The target here was Cas2, a CRISPR-associated endoribonuclease from Thermoprotei, and the binder was an antibody Fv, one heavy-chain and one light-chain variable domain. Cas2 proteins are best known for helping CRISPR systems store fragments of foreign DNA. Every interface and every verdict in what follows came from a structure prediction model; nothing was measured at the bench.

Target sequence: MFLITNIIKVKSIKNIVKKYLVVYDITDDKVRLKVSSILKDSGGTRIQYSAFILEVDEDILNEILLRIRRIIGSEKGKVVAIPLCKRDYERMITILHNYYLPREDEVVI

Starting antibody: VH: QVQLKESGPGLVAPSQSLSITCTVSGFSLRSNAVNWVRQPPGKGLEWLGMILSARTIYYNSALKSRLSISKDNSKSQVFLKMNSLHTDDTARYYCAREGLIPLDYWGQGTTLTVSS VL: DIQMTQSPASLSASVGETVTITCRASGNSNSPSAWYQQKQGKSPQLLVYYTNELADGVPSRFSGSGSGTQYSLKINSLQPEDFGSYYCQHDDVDTVTFGGGTKLEIK

Modelled complex:
């Protein structure tokens, strides 16, 4: 079943840039690569293999989500976008152990 | 109460330009895309293009050289411009909303006749 | 570009029959199918989106199915008000493609 819930409804007239945590779990490798490429090309900062921080206004976020919807198509997957206020972002807790993000020119599967 | 309404010139001579306006209400052009679709008499639907934002506009590749889509968010209007009209461009022109549900609301359409 | 082959182009059926219209993409189309009904002189109306989700107000005798490149619209127990044209739609990232249409005539 293809389900989209809690769609972000843009009602603001102002172009207020916010941080969004975008995480995804997509089964097909080619679709997953296309989604990560959109997020990277949109100026997203990768923080995990399937997680990005976007700094965009709501209009641009909606564009990105519409493009991702088209890319996912009928493939199995889930994408979550969570708005983050500055305070919550600054309080992020990170635990690392032998974890390295891919270099900028590497393909992430 | 989502609504879209197309307004155009009705009759235009060949080689002239078309300008059609889609006026929307009940939703924001900032958060929804608008698609343009035409239908020649007795024929099927042909996608013309869509606008997501001022920077992201897609066109039917066969018509791209003659098309321009733009919008004014503050006026809730989307504009279709087509140059170098041919009689084959005679059709009913629709605008339709795309959110995360594709093309869920359509205008009633406006007829363009290209005739000398 | 992806081409959509919709079949049949025209179809005659009696009230109460079950009909199926199919749509096949020529290549990799990742978008779920959508289906539209258009009665003569009217705008298209969304029937099905995301392959199998009925739009609001669409009778349950309509159903969509498919996967990959092949998609179908099924109408059970055909009614007189179901005559008209039907179109499938598939998307790619930067393109929308409609099928050629199926004219459904009620005998």
């Amino acid at each position: 079943m293809f389900l989209i819930t809690n769609i972000i409804k843009v009602k603001s007239i102002k172009n207020i840039v916010k941080k969004y945590l975008v995480v995804y779990d997509i089964t097909d490798d080619k679709v997953r690569l296309k989604v990560s490429s959109i997020l990277k090309d949109s100026g997203g900062t990768r923080i995990q293999y399937s997680a990005f921080i976007l700094e965009v206004d709501e209009d641009i976020l909606n564009e990105i989500l519409l493009r991702i919807r088209r890319i996912i198509g009928s493939e199995k997957g889930k994408v979550v976008a969570i708005p983050l206020c500055k305070r919550d972002y600054e309080r992020m807790i990170t635990i690392l152990h032998n974890y390295y993000l891919p270099r900028e020119d590497e393909v992430v599967i | 109460q989502v609504q879209l309404k197309e307004s155009g010139p009705g009759l235009v001579a060949p080689s002239q330009s078309l300008s059609i306006t889609c006026t929307v209400s009940g939703f924001s052009l900032r958060s929804n895309a608008v698609n343009w679709v035409r239908q020649p008499p007795g024929k099927g639907l042909e996608w013309l293009g869509m606008i997501l934002s001022a920077r992201t506009i897609y066109y039917n590749s066969a018509l791209k050289s003659r098309l321009s889509i733009s919008k004014d968010n503050s006026k809730s209007q989307v504009f279709l411009k087509m140059n170098s009209l041919h009689t084959d461009d005679t059709a009913r022109y629709y605008c339709a909303r795309e959110g995360l549900i594709p093309l869920d609301y359509w205008g009633q359409g406006t007829t363009l006749t290209v005739s000398s | 570009d992806i081409q959509m082959t919709q079949s049949p182009a025209s179809l005659s059926a009696s009230v109460g029959e079950t009909v199926t219209i199919t749509c096949r993409a020529s290549g990799n189309s990742n978008s779920p199918s959508a289906w539209y009904q258009q009665k003569q002189g009217k705008s298209p109306q969304l029937l099905v989106y995301y392959t199998n989700e009925l739009a609001d107000g669409v009778p349950s005798r309509f159903s969509g199915s498919g996967s990959g490149t092949q998609y179908s619209l099924k109408i059970n127990s055909l009614q007189p008000e179901d005559f008209g044209s039907y179109y499938c739609q598939h998307d790619d990232v930067d393109t929308v493609t409609f099928g050629g249409g199926t004219k459904l005539e009620i005998k």

Residues were numbered sequentially along each chain shown. The site on Cas2 was mostly helical, running from Lys30 to Ile38 and from Glu58 to Ile71, with loop residues such as Gly73 and Ser74 at its edge. It mixed charges: acidic Asp59 and Glu63, basic Lys34, Arg67, Arg69 and Arg70, and greasy Leu65 and Leu66 between them. In the starting model, heavy-chain Arg30 paired with target Asp59, while heavy-chain Glu98 and light-chain Asp91 paired with target Arg69 and Arg70.

The first variant carried three replacements: glycine in place of heavy-chain Ala54, tyrosine in place of light-chain Asn30, and tyrosine in place of light-chain Asp94. It was a better predicted binder than the starting antibody and became the parent sequence. Ala54, in CDR-H2, had made no lasting contact; Gly54 formed backbone hydrogen bonds with target Asp59 and Glu63. In CDR-L1, Asn30 gave up backbone hydrogen bonds to target Gly73 and Ser74, and Tyr30 instead lay against Val31 and Lys34, with a hydrogen bond to Lys34. Residue 94, in CDR-L3, touched Arg70 only lightly either way. The whole pose shifted, so the gain could not be assigned to one replacement.

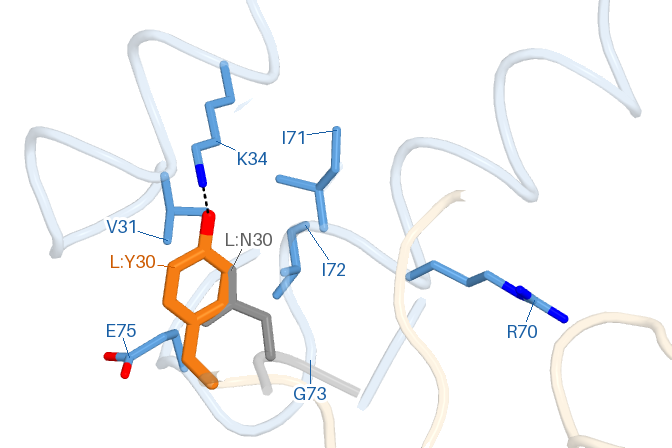
Light-chain Tyr30 (orange) in place of Asn30 (gray), with target residues including Val31, Lys34 and Gly73 in blue. These views use one predicted model apiece and draw its polar contacts as dashes; the discussion ignores those that don't recur across predictions.

Next came serine in place of light-chain Pro32, in CDR-L1. This variant, too, was a better predicted binder, and it became the parent sequence. Ser32 kept the old contact with target Gly73, and light-chain Tyr50 now reached Gly73 as well. Meanwhile the heavy chain lost several contacts to Arg69, including the Glu98 salt bridge. The contacts therefore did not clearly account for the improvement.

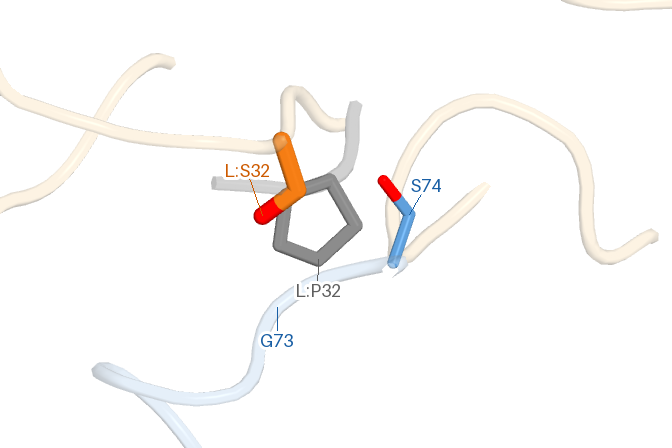
Light-chain serine in place of Pro32, beside target Gly73 and Ser74.

Two acidic residues were then exchanged together: glutamine in place of heavy-chain Glu98 and glutamine in place of light-chain Asp92. The result was a far poorer predicted binder, and the parent sequence stood. Glu98, in CDR-H3, had held a salt bridge with target Arg70 and lain against Leu66, while Asp92, in CDR-L3, had offered Arg70 a backbone hydrogen bond. With both glutamines in place, the model could not settle on a reliable interface. Losing two negative charges next to a basic patch may have been the cause, though the pair was never separated.

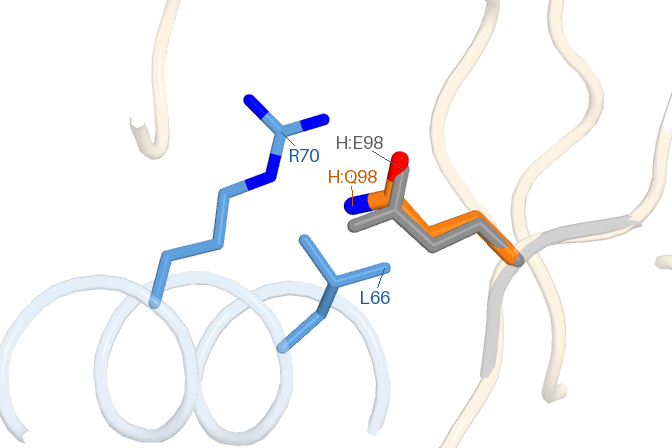
Heavy-chain glutamine in place of Glu98, laid onto the earlier design's pose near target Leu66 and Arg70.

The following variant had phenylalanine in place of heavy-chain Leu100 and glutamate in place of light-chain Val93. A better predicted binder again, it became the new parent sequence. Leu100, in CDR-H3, had rested on target Arg69; Phe100 covered Leu65 and Leu66 too. In CDR-L3, Val93 had sat against Arg67 and Ile71, whereas Glu93 kept Ile71 and formed a salt bridge with Lys34. Two heavy-chain hydrogen bonds to Arg67, from Thr56 and Tyr58, disappeared. Added aromatic surface and a well-placed negative charge both looked plausible as reasons, but they arrived together.

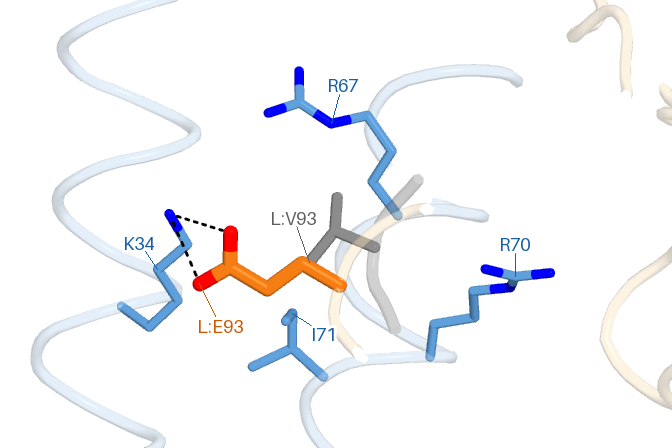
Light-chain glutamate in place of Val93, near target Lys34, Arg67, Arg70 and Ile71.

Three heavy-chain replacements followed: leucine in place of Thr56, glycine in place of Tyr58, and proline in place of Gly99. This was a far poorer predicted binder, so the parent sequence was kept. Thr56, in CDR-H2, had hydrogen-bonded to target Glu63 through both backbone and side chain; Leu56 merely packed against Glu63, Leu66 and Arg67. Tyr58 and Gly99 had made only slight contacts, and Gly58 made none that lasted. Arg30 also stopped packing on Asp59. Swapping a polar side chain for a greasy one beside an acidic residue may have hurt, but the three changes remained entangled.

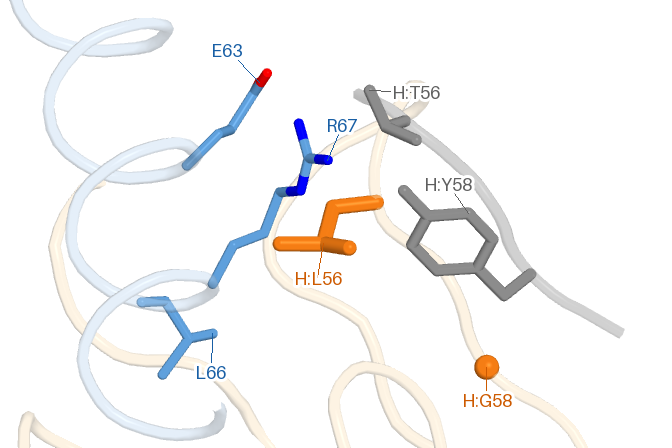
Heavy-chain leucine in place of Thr56 and glycine in place of Tyr58, with target Glu63, Leu66 and Arg67.

Leucine in place of heavy-chain Gly54 and glutamate in place of heavy-chain Gly99 made up the next variant, also a far poorer predicted binder. The parent sequence did not change. Gly54 had given target Glu63 a backbone hydrogen bond, and Gly99 had only grazed Leu66; with the replacements, no trustworthy interface was predicted. A bulky leucine may not have fitted where glycine sat close to the target, although the new glutamate could equally have contributed.

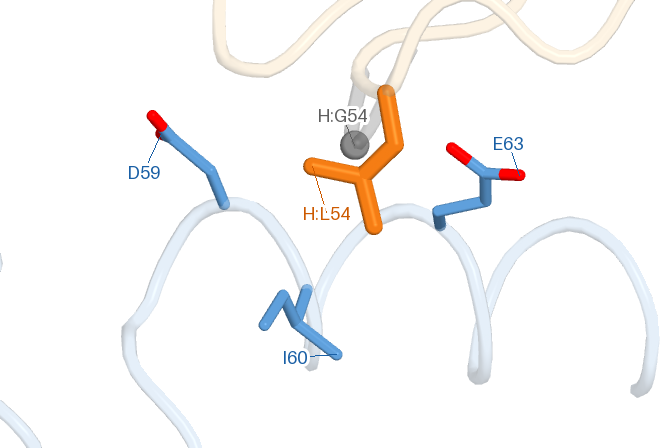
Heavy-chain leucine in place of Gly54, with target Asp59, Ile60 and Glu63.

Tyrosine in place of light-chain Ser29, in CDR-L1, came out as an about equal predicted binder, and the parent sequence stayed. Ser29 had made only passing contact with target Lys30, and Tyr29 found nothing steady there. With so little touching before or after, a flat result was unsurprising.

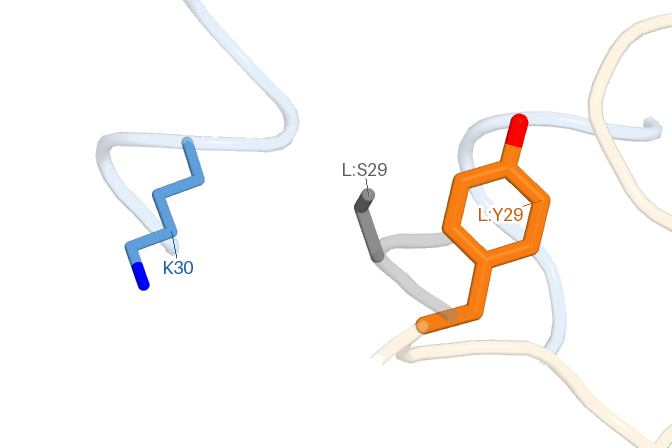
Light-chain tyrosine in place of Ser29, near target Lys30.

Tryptophan in place of light-chain Tyr50, in CDR-L2, likewise left predicted binding about the same, and it was not carried forward. Tyr50 had packed on target Arg69 and Gly73; Trp50 held Arg69 but let go of Gly73. Elsewhere, heavy-chain Leu52 gained contact with Leu66, and light-chain Ser31 gained a backbone hydrogen bond with Ser74. These small gains and losses may have cancelled out.

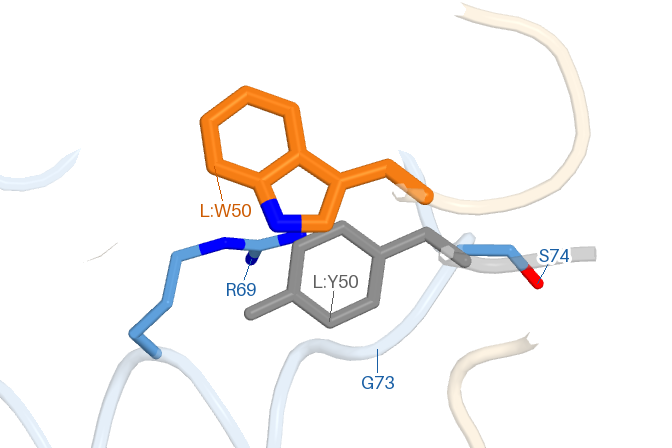
Light-chain tryptophan in place of Tyr50, with target Arg69, Gly73 and Ser74.

Then phenylalanine in place of heavy-chain Leu52 was combined with glycine in place of light-chain Ser31. It was a better predicted binder and took over as the parent sequence. Leu52, in CDR-H2, had packed on target Glu63 and Arg67; Phe52 kept both and added Leu66. Residue 31, in CDR-L1, made only faint contacts before and after. Around them, light-chain Glu93 gained packing on Ile38 and Arg67, and Tyr94 gained packing on Arg67. The larger aromatic ring at 52 was a reasonable explanation, though not an isolated one.

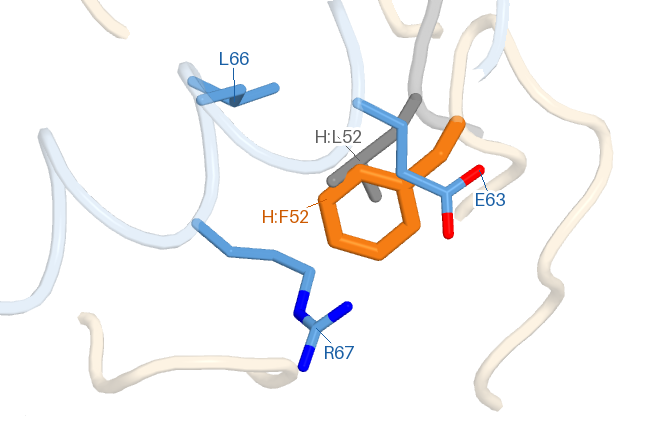
Heavy-chain phenylalanine in place of Leu52, with target Glu63, Leu66 and Arg67.

Three light-chain replacements were tested at once: asparagine in place of Tyr30, valine in place of Glu93, and aspartate in place of Tyr94. Together they gave a poorer predicted binder, and the parent sequence held. Tyr30 had packed on target Val31, Lys34 and Ile71, Glu93 had bridged Lys34 and Arg67, and Tyr94 had hydrogen-bonded to Arg67. Their substitutes made only glancing contacts, and light-chain Asp91 lost its salt bridge with Arg70. Less aromatic surface and fewer charge pairs would fit the decline, without showing which mattered most.

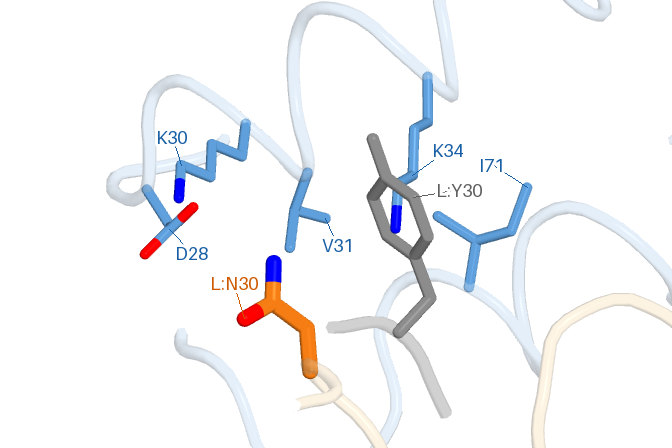
Light-chain asparagine in place of Tyr30, near target Val31, Lys34 and Ile71.

Phenylalanine in place of heavy-chain Glu98, paired with phenylalanine in place of light-chain Tyr94, was another poorer predicted binder; the parent sequence remained. Phe98 packed on target Leu66 and Arg70 but could not keep the salt bridge Glu98 had made with Arg70. Phe94, lacking tyrosine's hydroxyl, lost the hydrogen bond to Arg67 and the packing there too. Lost polar and charged interactions probably outweighed the extra greasy surface, but the two replacements were not tested apart.

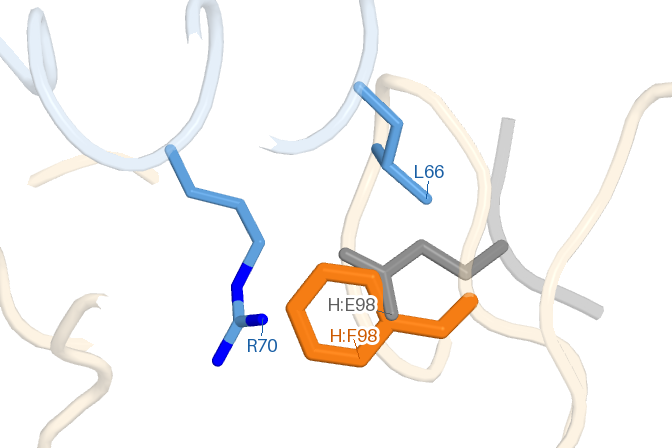
Heavy-chain phenylalanine in place of Glu98, with target Leu66 and Arg70.

Tryptophan in place of heavy-chain Phe100 was, on its own, an about equal predicted binder, so the parent sequence was retained. Phe100 had packed on target Leu65, Leu66 and Arg69; Trp100 kept Leu65 and Arg69. Both side chains are large and aromatic, which may be why the model barely distinguished them.

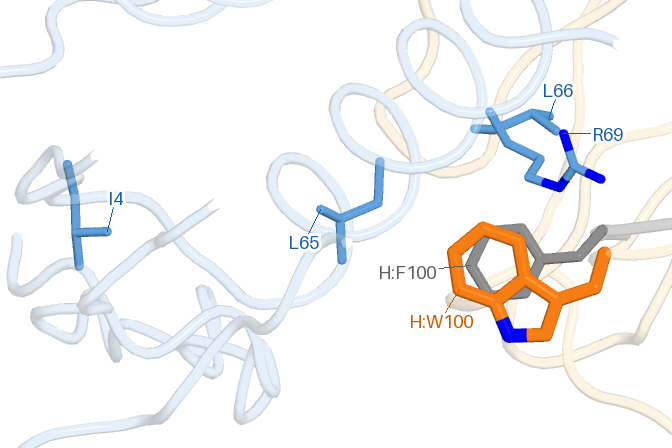
Heavy-chain tryptophan in place of Phe100, with target Ile4, Leu65, Leu66 and Arg69.

In CDR-H2, tyrosine in place of heavy-chain Phe52 was joined by aspartate in place of heavy-chain Ser53. This variant was a far poorer predicted binder and was not adopted. Tyr52 preserved the packing on target Glu63, Leu66 and Arg67. Ser53, however, had used its side chain to hydrogen-bond to the backbone of Asp59 and Glu63, and Asp53 set a negative charge close to Asp59 instead. Repulsion between like charges was the likeliest reason, although the tyrosine was not tested alone.

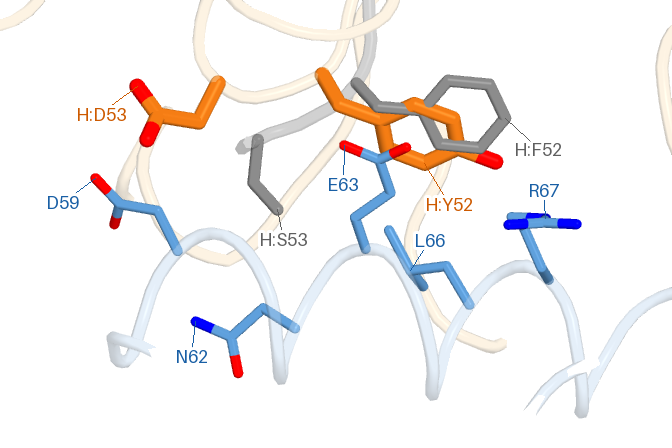
Heavy-chain tyrosine in place of Phe52 and aspartate in place of Ser53, with target Asp59, Glu63 and Leu66.

Asparagine in place of heavy-chain Phe52 was also tried, alongside tryptophan in place of heavy-chain Phe100. The outcome was a poorer predicted binder, and the parent sequence stood. Asn52 touched only target Glu63, giving up Leu66 and Arg67, while Trp100 again packed on Leu65 and Arg69. Since the tryptophan had been neutral by itself, suspicion fell on the small, polar asparagine, which offered little to greasy Leu66.

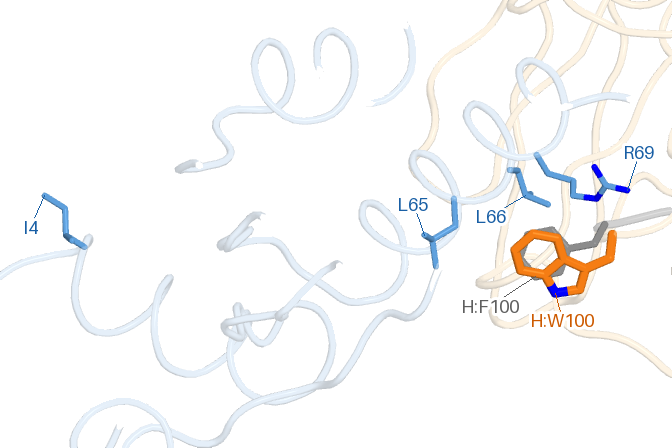
Heavy-chain tryptophan in place of Phe100, in the variant that also carried asparagine at 52, with target Leu65, Leu66 and Arg69.

A single light-chain replacement, isoleucine in place of Glu93, gave a poorer predicted binder, and the parent sequence was unchanged. Ile93 still packed on target Lys34 and Ile71, but the salt bridges from Glu93 to Lys34 and Arg67 were gone. Because nothing else was altered, this pointed to the negative charge at 93 as useful in its own right.

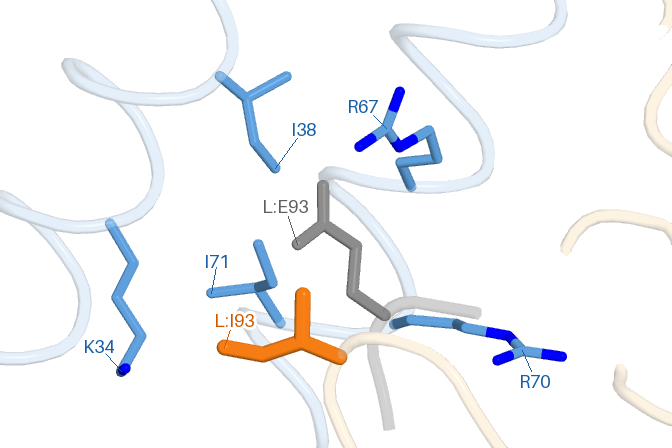
Light-chain isoleucine in place of Glu93, with target Lys34, Ile38, Arg67 and Ile71.

Proline in place of light-chain Tyr30 was combined with arginine in place of light-chain Tyr94. This, too, was a poorer predicted binder, and it was set aside. Pro30 kept none of the packing Tyr30 had made on target Val31, Lys34 and Ile71. Arg94 only brushed Arg70 and lost Tyr94's hydrogen bond to Arg67; a positive charge among arginines was probably unwelcome. Glu93 also lost its salt bridge with Lys34, and the two replacements could not be told apart.

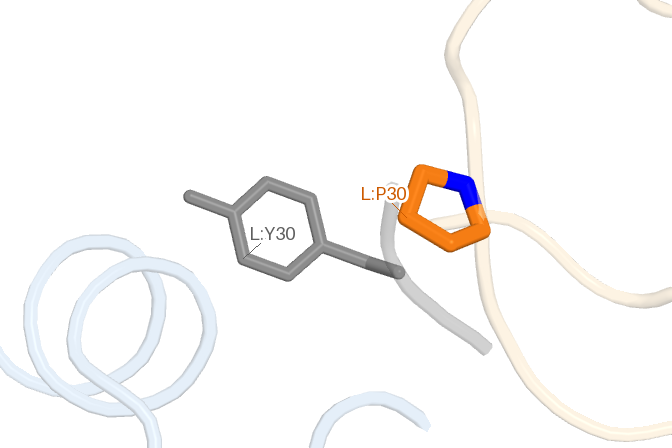
Light-chain proline in place of Tyr30, with the old binder laid onto the new pose; no target residue lies close enough to be drawn.

The overall best was therefore the variant that introduced heavy-chain Phe52 and light-chain Gly31, on top of the earlier accepted replacements. It was a far better predicted binder than the starting antibody, with a confidently modelled interface.

Final antibody: VH: QVQLKESGPGLVAPSQSLSITCTVSGFSLRSNAVNWVRQPPGKGLEWLGMIFSGRTIYYNSALKSRLSISKDNSKSQVFLKMNSLHTDDTARYYCAREGFIPLDYWGQGTTLTVSS VL: DIQMTQSPASLSASVGETVTITCRASGNSYGSSAWYQQKQGKSPQLLVYYTNELADGVPSRFSGSGSGTQYSLKINSLQPEDFGSYYCQHDDEYTVTFGGGTKLEIK

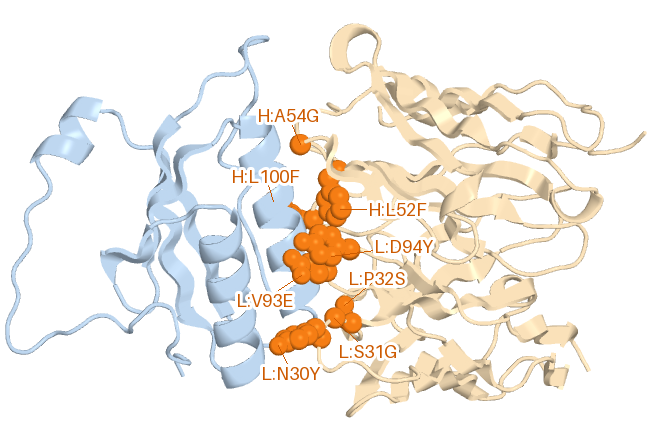
The whole final complex, Cas2 in pale blue and the antibody in pale orange, with side chains that differ from the start shown as orange spheres.

What did this target want? The predictions favored matching its charges. Against Lys34 and Arg67, light-chain 93 wanted an acid, the best-isolated lesson of the series. Near Arg70, acidic heavy-chain Glu98 and light-chain Asp91 looked valuable, though replacements at 98 were always tested in company. Facing Asp59 and Glu63, heavy-chain Arg30 supplied a positive charge, while Ser53, Gly54 and Thr56 supplied hydrogen bonds; extra acid at 53 or greasy bulk at 54 and 56 seemed best avoided, again on combined evidence.

Over Leu65 and Leu66, the predictions favored large aromatic side chains at heavy-chain 52 and 100. Phenylalanine and tryptophan were interchangeable at 100, and a small polar residue at 52 looked like a poor choice. On the light chain, tyrosine at 30 and 94 appeared to suit Val31, Lys34 and Arg67, though its share was never isolated. Light-chain 29 and 50 tolerated the one larger aromatic tried at each, so they offered less leverage.